Side-chain swaps in a minibinder to a LuxR family regulator

An isoleucine on a target strand offered the binder both a backbone for hydrogen bonding and a hydrophobic side chain to cover. The target was a LuxR family transcriptional regulator from Rhodobacterales, and the binder was an 88-residue miniprotein. Nothing was measured in a laboratory: all structures were computed, and each effect was judged from the predicted interface.

Target sequence: MIGNNSEESLQQILDNICAQFNLDYAAYAGVNTIDNSIHGVVNYPDAWKEHYVEQGFQDIDPTLAMAAKSVGVVDWTRLQKINGFRKVFCDASEFGIGSTGMTIPVRGPYGDRGMFSVVRSCSEAEWASLRKEIASGLQTHATLFHDRLMRNGRTMSAMRQPALSDREKEILQWIAAGKSQPDVGIILNISTRTVEVHLRSAREKLGALTTPQAVARAIGMGMIYPI

Starting binder sequence: ESEFENDPNAVELDVDDDGRVSFPNEEVLFSEDMSRGSQKPLEGFLLFGLSMLEEALLDGVRNEEVRREIRESIRRARENLREEFRRH

This is the structural model for those sequences.
Amino acid sequence: MIGNNSEESLQQILDNICAQFNLDYAAYAGVNTIDNSIHGVVNYPDAWKEHYVEQGFQDIDPTLAMAAKSVGVVDWTRLQKINGFRKVFCDASEFGIGSTGMTIPVRGPYGDRGMFSVVRSCSEAEWASLRKEIASGLQTHATLFHDRLMRNGRTMSAMRQPALSDREKEILQWIAAGKSQPDVGIILNISTRTVEVHLRSAREKLGALTTPQAVARAIGMGMIYPI
Amino acid sequence: ESEFENDPNAVELDVDDDGRVSFPNEEVLFSEDMSRGSQKPLEGFLLFGLSMLEEALLDGVRNEEVRREIRESIRRARENLREEFRRH
Repeated sequence: MIGNNSEESLQQILDNICAQFNLDYAAYAGVNTIDNSIHGVVNYPDAWKEHYVEQGFQDIDPTLAMAAKSVGVVDWTRLQKINGFRKVFCDASEFGIGSTGMTIPVRGPYGDRGMFSVVRSCSEAEWASLRKEIASGLQTHATLFHDRLMRNGRTMSAMRQPALSDREKEILQWIAAGKSQPDVGIILNISTRTVEVHLRSAREKLGALTTPQAVARAIGMGMIYPI
Repeated sequence: ESEFENDPNAVELDVDDDGRVSFPNEEVLFSEDMSRGSQKPLEGFLLFGLSMLEEALLDGVRNEEVRREIRESIRRARENLREEFRRH
């Protein structure tokens, strides 16, 4: 996609957001539970990206871990005492990357989720003032960016996935509630073998390799409900 | 490597125009827009993406057996990913 709105590169979109909000860098990570796609878009210098991965920082970076567990914005100033934060961002300074920023978690309608991080080199006082000014607008952009990335996956998955039968939904619902396949058979007055046939069909329709993956996708797609 | 050539259902690791990556015999896709010549960050990024996917799949699932199977499936995918990049 090149040129106009539909043709802008994803990195150019991040650059535009950074220019609009007076930020140095932005990063997005997201997953689509319907097609198991993993998305990453950043405008960091290539040397930093390579160093980050080489050092394994993705395993210790608390900006990622805390945002994954948060429903609200994670301000990085709250993370500065964590050993992993200090290790990652001590190195980051050597690449011209600051340690003040925030990560915005984003959730979509099918269990899909993302996180949108921004960083700016400035004092903590300057960051506190800027963050209050821009957080709402950035949250809107993070949501729209996430939705843009998920639409291609959602479209492809919808084209590939026929609807689950009522029986398949029933069986997945009981499995999600903690029942074993024999127990589901008893509840529904059908054999355990028949339960397995329906589960296999549901897995194929959902593109899932395992029953747990099928349950998670069905919940994320709104086909069944968690209990 | 020759395993990919002999399996008609195998998908090589491809990076499409949107930066998506697919694994052989798995349905995990990855999009990396910053692929302006940087191919080396993929393994670490995909390992992190698998962790995100695990959390997303576990969300709303209370059944401990199902949760355990999700974790095991992701663990195997992580091992397969590491083995794939070790060969390169």

In the starting model, that isoleucine, target Ile38, shared a backbone hydrogen bond with binder Ser31. The binder's second helix lay across the target's strands, and its third helix rested on target Pro212. Each variant was made from, and compared with, the best design so far. All swaps were in the binder.

1. Swapping leucine 57 to proline was predicted to be strongly deleterious. The leucine, in the second helix, had contacted target Thr33 and Ala216, and the variant could not be placed reliably on the target. Proline lacks a backbone amide hydrogen and probably disrupted the helix. The starting design was retained.

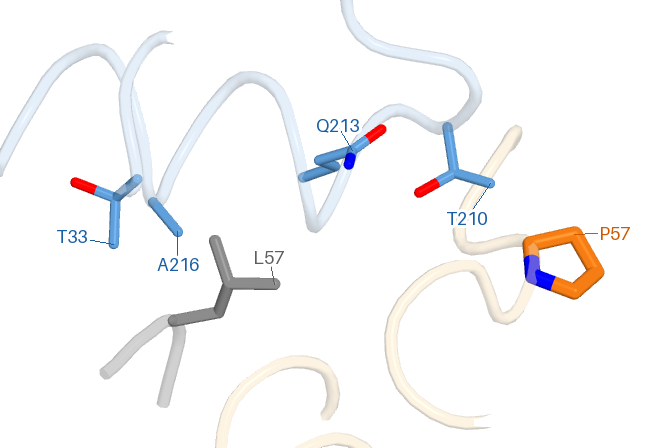
Leucine 57 to proline, overlaid on the earlier pose, with the old side chain gray, the new one orange, and target Thr33, Thr210, Gln213 and Ala216 blue. These views use one predicted model apiece and draw its polar contacts as dashes; a bond that most other predictions lack is treated as absent in the text.

2. Aspartate 14 to isoleucine, in the first strand, was predicted to be strongly beneficial. The aspartate had no stable partner, whereas the isoleucine lay against target Arg154. The binder shifted, bringing its Phe4 onto target Leu10 and Leu149 and its Asp7 into a hydrogen bond with the Leu10 backbone, while its Met52 left target Gly30. Isoleucine favors strands and may have suited the aliphatic stem of the arginine. The swap was carried forward.

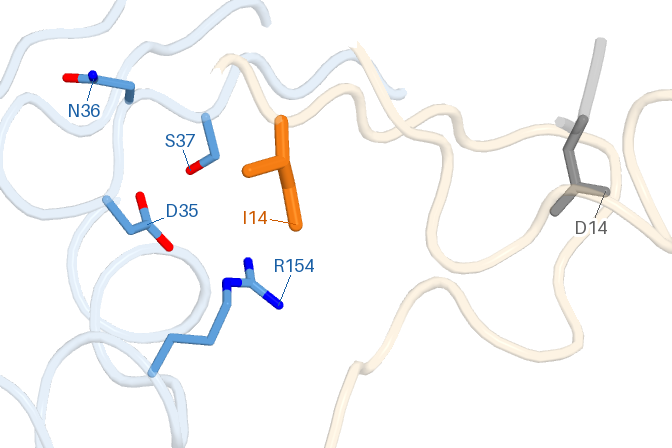
Aspartate 14 to isoleucine near target Asp35, Asn36, Ser37 and Arg154, with the old binder overlaid on the new pose.

3. The prediction for aspartate 17 to asparagine was neutral. This loop residue stayed against target Gln213 but lost a backbone hydrogen bond to it and a salt bridge with target Arg217. The charge therefore seemed to add little. The swap was not kept.

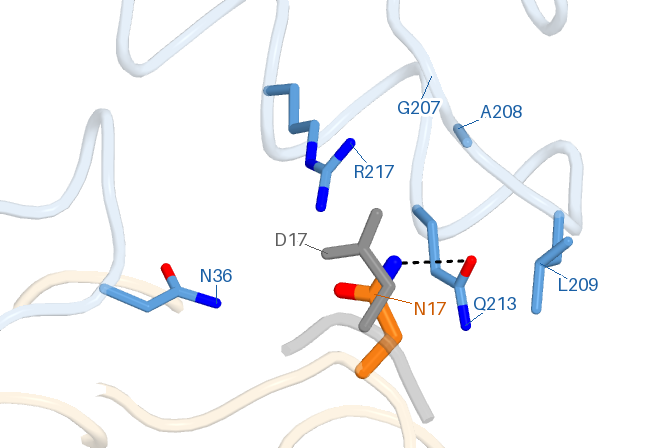
Aspartate 17 to asparagine, with target Leu209, Gln213 and Arg217 among its neighbors.

4. A variant combining aspartate 59 to glutamate with valine 66 to isoleucine was predicted to be neutral. The longer acid preserved the loop's salt bridge with target Arg113. In the third helix, the isoleucine remained on target Pro212 and also reached Val215. Both swaps conserved the original chemistry, and neither was adopted.

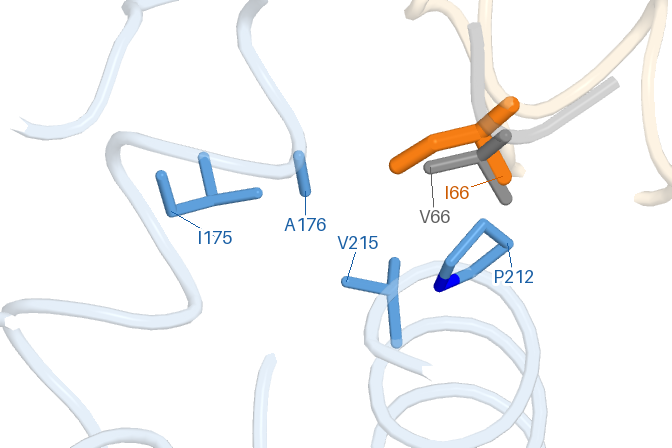
Valine 66 to isoleucine beside target Ile175, Ala176, Pro212 and Val215.

5. Together, glutamate 12 to tyrosine and methionine 52 to leucine were predicted to be deleterious. In the first strand, the tyrosine kept contact with target His39 and added Ser37, but gave up the salt bridge to target Arg154. Hydrogen bonds from binder Asp7 and Asn9 to target Gln11 also disappeared. In the second helix, the leucine met target Ala29, Val31 and Met115 as the methionine had, making the tyrosine the likelier cause, although it was not tested alone. Both were dropped.

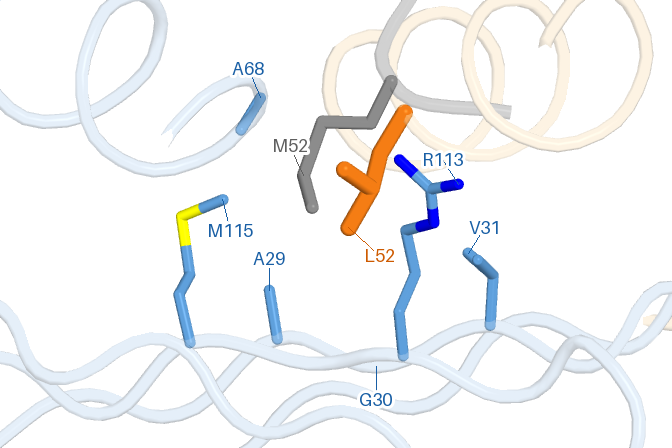
Methionine 52 to leucine among target residues including Ala29, Val31 and Met115.

6. Leucine 13 to tyrosine, paired with phenylalanine 48 to glutamate, was predicted to be strongly deleterious. Binder Leu13 had engaged both the backbone and the side chain of target Ile38, and binder Phe48, in the second helix, had touched target Leu64. No dependable arrangement emerged for the variant, which was discarded. Crowding at the strand, a charge on a hydrophobic surface, or both could have been responsible.

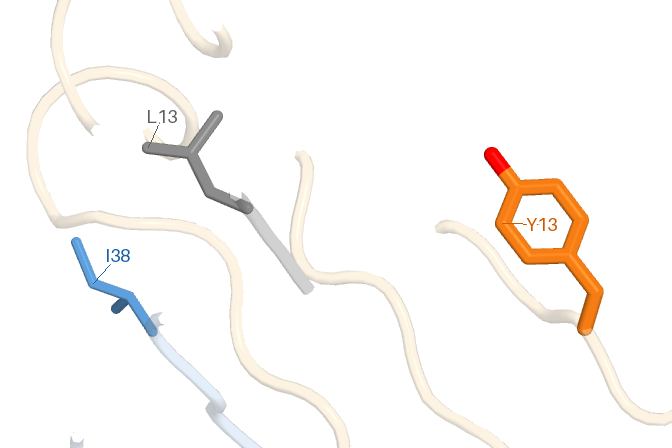
Leucine 13 to tyrosine beside target Ile38, with the variant overlaid on the earlier pose.

7. A deleterious effect was predicted for leucine 57 to valine. Both side chains touched target Thr33, so the contacts did not explain the difference. Valine is shorter and less favorable in helices, either of which might have mattered. Leucine stayed.

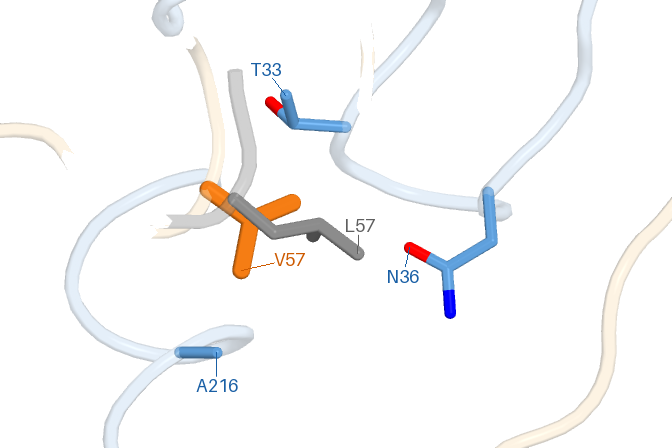
Leucine 57 to valine near target Thr33, Asn36 and Ala216.

8. Methionine 52 to leucine with arginine 62 to glutamate was predicted to be neutral. The leucine stayed on target Val31 and Met115 and exchanged Ala29 for Arg113. The loop arginine had leaned on target Ile227 and hydrogen-bonded to its backbone, whereas the glutamate only grazed it. Unless the effects cancelled, both swaps were tolerated, which further implicated the tyrosine in variant 5. Neither was retained.

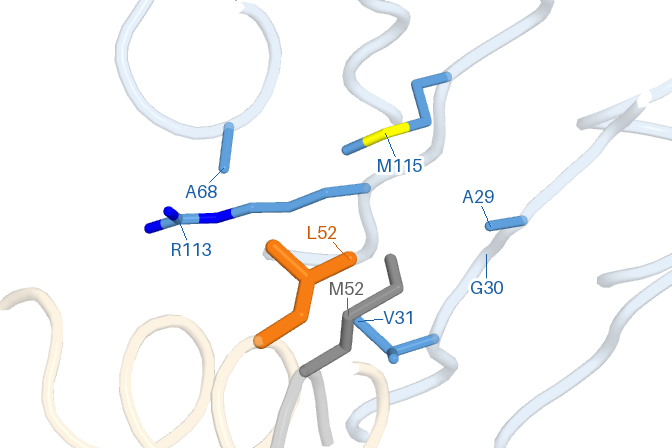
Methionine 52 to leucine, shown with target Ala29, Val31, Arg113 and Met115.

9. Proline 41 to phenylalanine, in the second helix, was predicted to be beneficial. The proline had contacted target Glu50, whereas the aromatic ring settled among target Val42, Lys49, Tyr52 and Val53. Binder Ser35 gained a hydrogen bond to target Glu50, and binder Lys40 and Leu53 reached target Val53 and Thr33, respectively. The ring probably filled a largely nonpolar recess, and removing proline may also have steadied the helix. This became the best design so far.

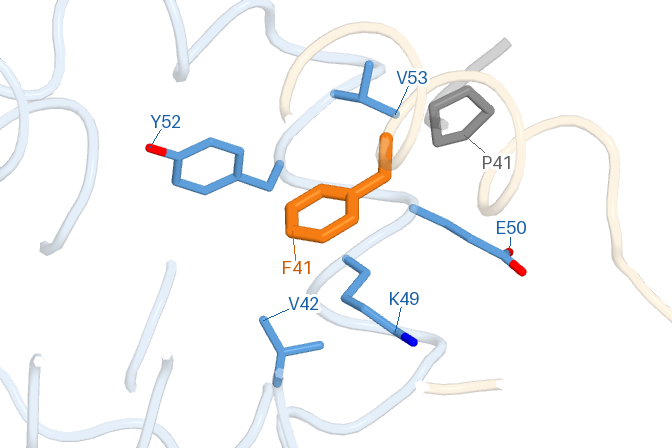
Proline 41 to phenylalanine among target Val42, Lys49, Glu50, Tyr52 and Val53.

10. For glycine 37 to alanine, the predicted effect was neutral. The glycine, in the second helix, had only brushed target Glu50 and Val53, and the alanine made firmer contact with Glu50. However, binder Ser35 lost its hydrogen bond to that glutamate, and binder Ala10 parted from target Leu10. Gains and losses may have balanced, and glycine was kept.

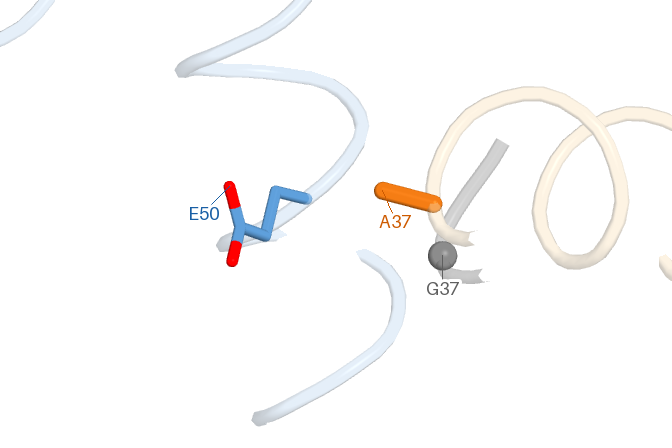
Glycine 37 to alanine next to target Glu50.

11. Two first-strand swaps, alanine 10 to isoleucine and isoleucine 14 to alanine, were jointly predicted to be deleterious. Binder Ile10 kept target Leu10 but lost Val41, and binder Ala14 scarcely reached target Asp35, Asn36 and Arg154. Binder Glu3, Phe4 and Asp7 also lost contacts. The result fitted a need for bulk at position 14, though crowding at position 10 could not be excluded. The variant was set aside.

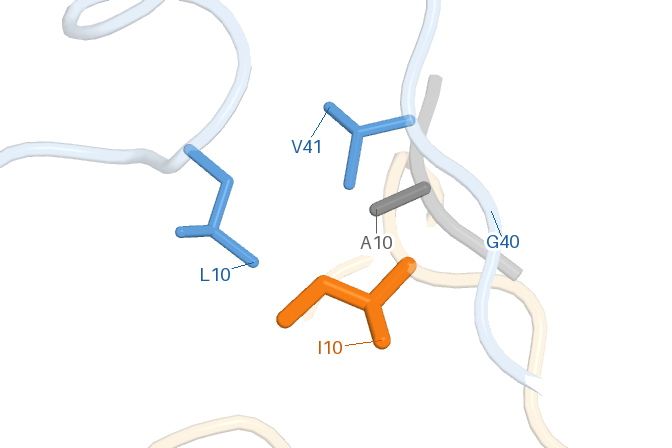
Alanine 10 to isoleucine beside target Leu10, Gly40 and Val41.

12. The combination of isoleucine 14 to glutamate and leucine 57 to glutamate was predicted to be strongly deleterious. Binder Glu14 left target Arg154, despite their opposite charges, and only skimmed target Asn36 and Ser37. Binder Glu57 still touched target Thr33. The salt bridge from binder Glu12 to Arg154 was lost, as were contacts of binder Glu3 and Ala10 with target Leu10. An acid again seemed ill suited to position 14, but either swap could have contributed, and neither was kept.

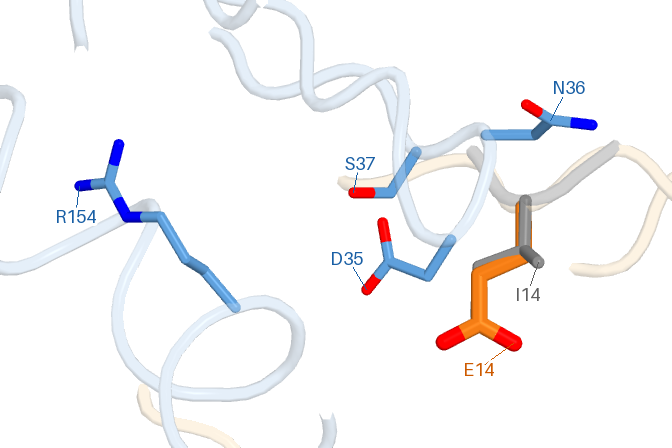
Isoleucine 14 to glutamate near target Asp35, Asn36, Ser37 and Arg154.

13. Phenylalanine 4 to threonine was predicted to be neutral. The ring, in the binder's N-terminal loop, had lain against target Leu10, His39 and Leu149, while the threonine found no lasting partner. These contacts appeared dispensable, perhaps because the loop was flexible. The best design so far was unchanged.

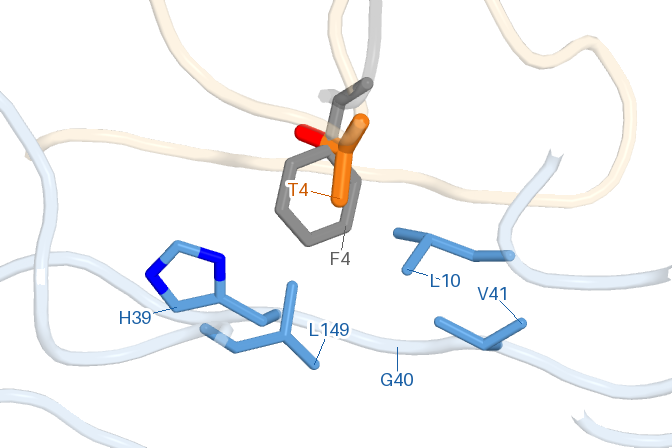
Phenylalanine 4 to threonine, with target residues including Leu10, His39 and Leu149.

14. Swapping leucine 13 to phenylalanine was predicted to be deleterious. Backbone and side-chain contacts with target Ile38 survived, but binder Asn9 lost its backbone pairing with target Val42, and binder Ala10 and Lys40 separated from target Val41 and Val53, respectively. The larger ring may have displaced the neighboring strand segment, an interpretation also compatible with the tyrosine in variant 6. Leucine was retained.

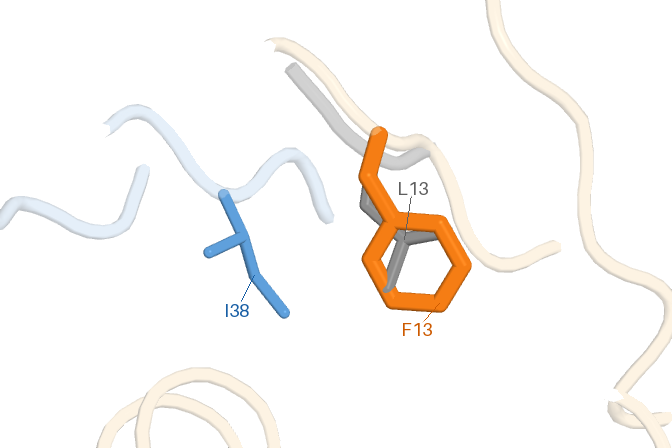
Leucine 13 to phenylalanine beside target Ile38.

15. A neutral effect was predicted for phenylalanine 4 to lysine. The lysine replaced none of the ring's contacts with target Leu10, His39 and Leu149, and binder Glu3 lost both its contact with Leu10 and a salt bridge to target Arg148. As with threonine, this suggested that the tip of the binder contributed little. The swap was not adopted.

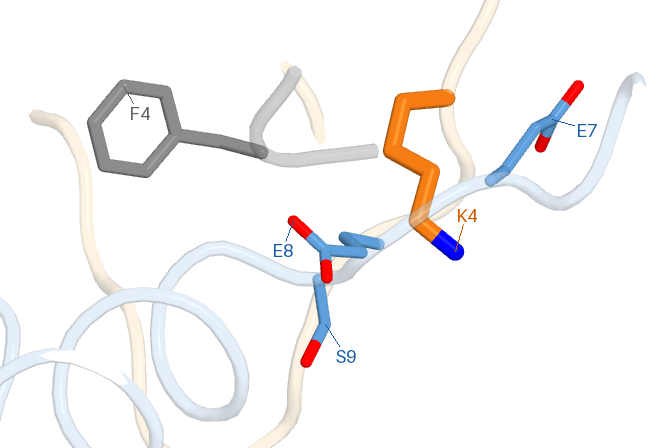
Phenylalanine 4 to lysine near target Glu7, Glu8 and Ser9, with the old binder overlaid on the new pose.

16. Serine 38 to valine and lysine 40 to arginine, both in the second helix, were together predicted to be beneficial. The serine had hardly met target Asp46 and Glu50, whereas the valine sat against both. The arginine contacted target Val53, as the lysine had. Binder Phe45 gained target Tyr28, while binder Ala10 lost target Val41. A closer fit of valine against the carbon atoms of the acidic side chains was plausible, but the swaps were not separated. Both were carried forward.

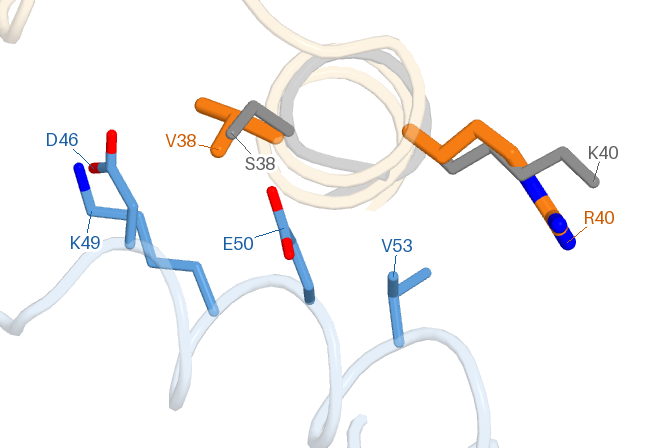
Serine 38 to valine and lysine 40 to arginine alongside target Asp46, Lys49, Glu50 and Val53.

17. Aspartate 7 to serine was predicted to be neutral. The loop aspartate had touched target Ser9 and hydrogen-bonded to the backbone of target Leu10 and Gln11, and the serine held no persistent contact. New interactions may have compensated: the backbone of binder Pro8 bonded to target Lys49, and binder Ala10 and Phe48 met target Val41 and Ala29, respectively. Aspartate remained.

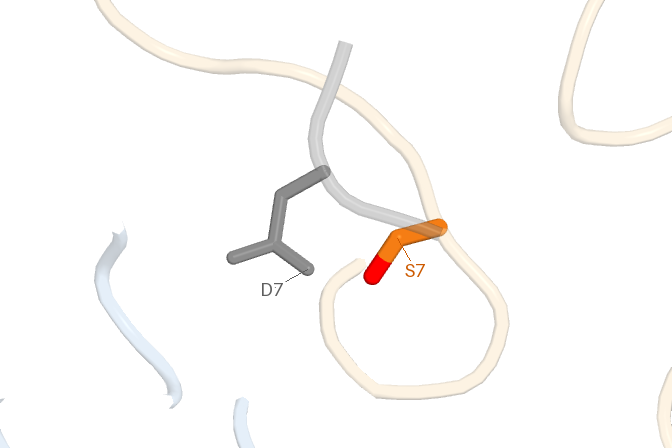
Aspartate 7 to serine, with the old binder overlaid on the new pose and no target residue near enough to draw.

The best design overall was variant 16, which carried aspartate 14 to isoleucine, serine 38 to valine, lysine 40 to arginine and proline 41 to phenylalanine. Relative to the start, this set was predicted to be strongly beneficial, and its interface was modelled with confidence.

Final binder sequence: ESEFENDPNAVELIVDDDGRVSFPNEEVLFSEDMSRGVQRFLEGFLLFGLSMLEEALLDGVRNEEVRREIRESIRRARENLREEFRRH

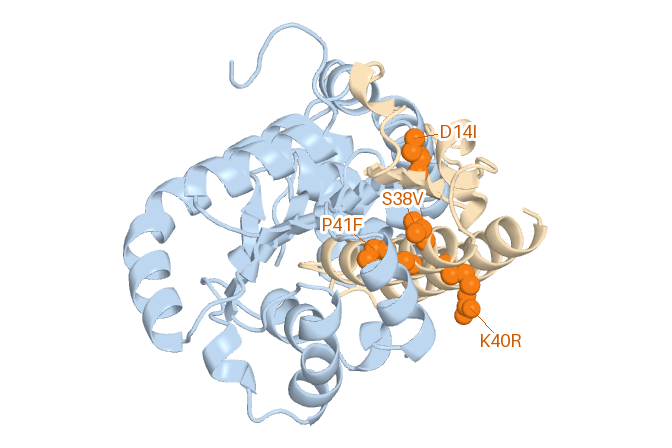
The whole final complex, with the target pale blue, the binder pale orange and side chains that differ from the start as orange spheres.

For this target, the predictions favored a binder strand paired with the target's own, with binder Asn9, Val11, Leu13 and Val15 bonded backbone to backbone with target Val42, Gly40, Ile38 and Asn36. Along that strand they preferred leucine to an aromatic ring at position 13, a bulky hydrophobe at 14 against target Arg154 and, less certainly, an acid at 12 to pair with the same arginine.

In the binder's second helix, they favored phenylalanine at 41 against target Val42, Tyr52 and Val53, valine at 38 together with arginine at 40, and leucine at 57 beside target Thr33. Binder Phe45, Phe48, Met52 and Leu53 completed this hydrophobic face, though none was varied alone. Loop positions 4, 7, 17, 59 and 62 tolerated the swaps tried. The predictions argued against proline at 41 or 57, valine at 57, aromatic bulk at 13 and an acid at 14, and, on the evidence of paired swaps only, against acids at 48 and 57.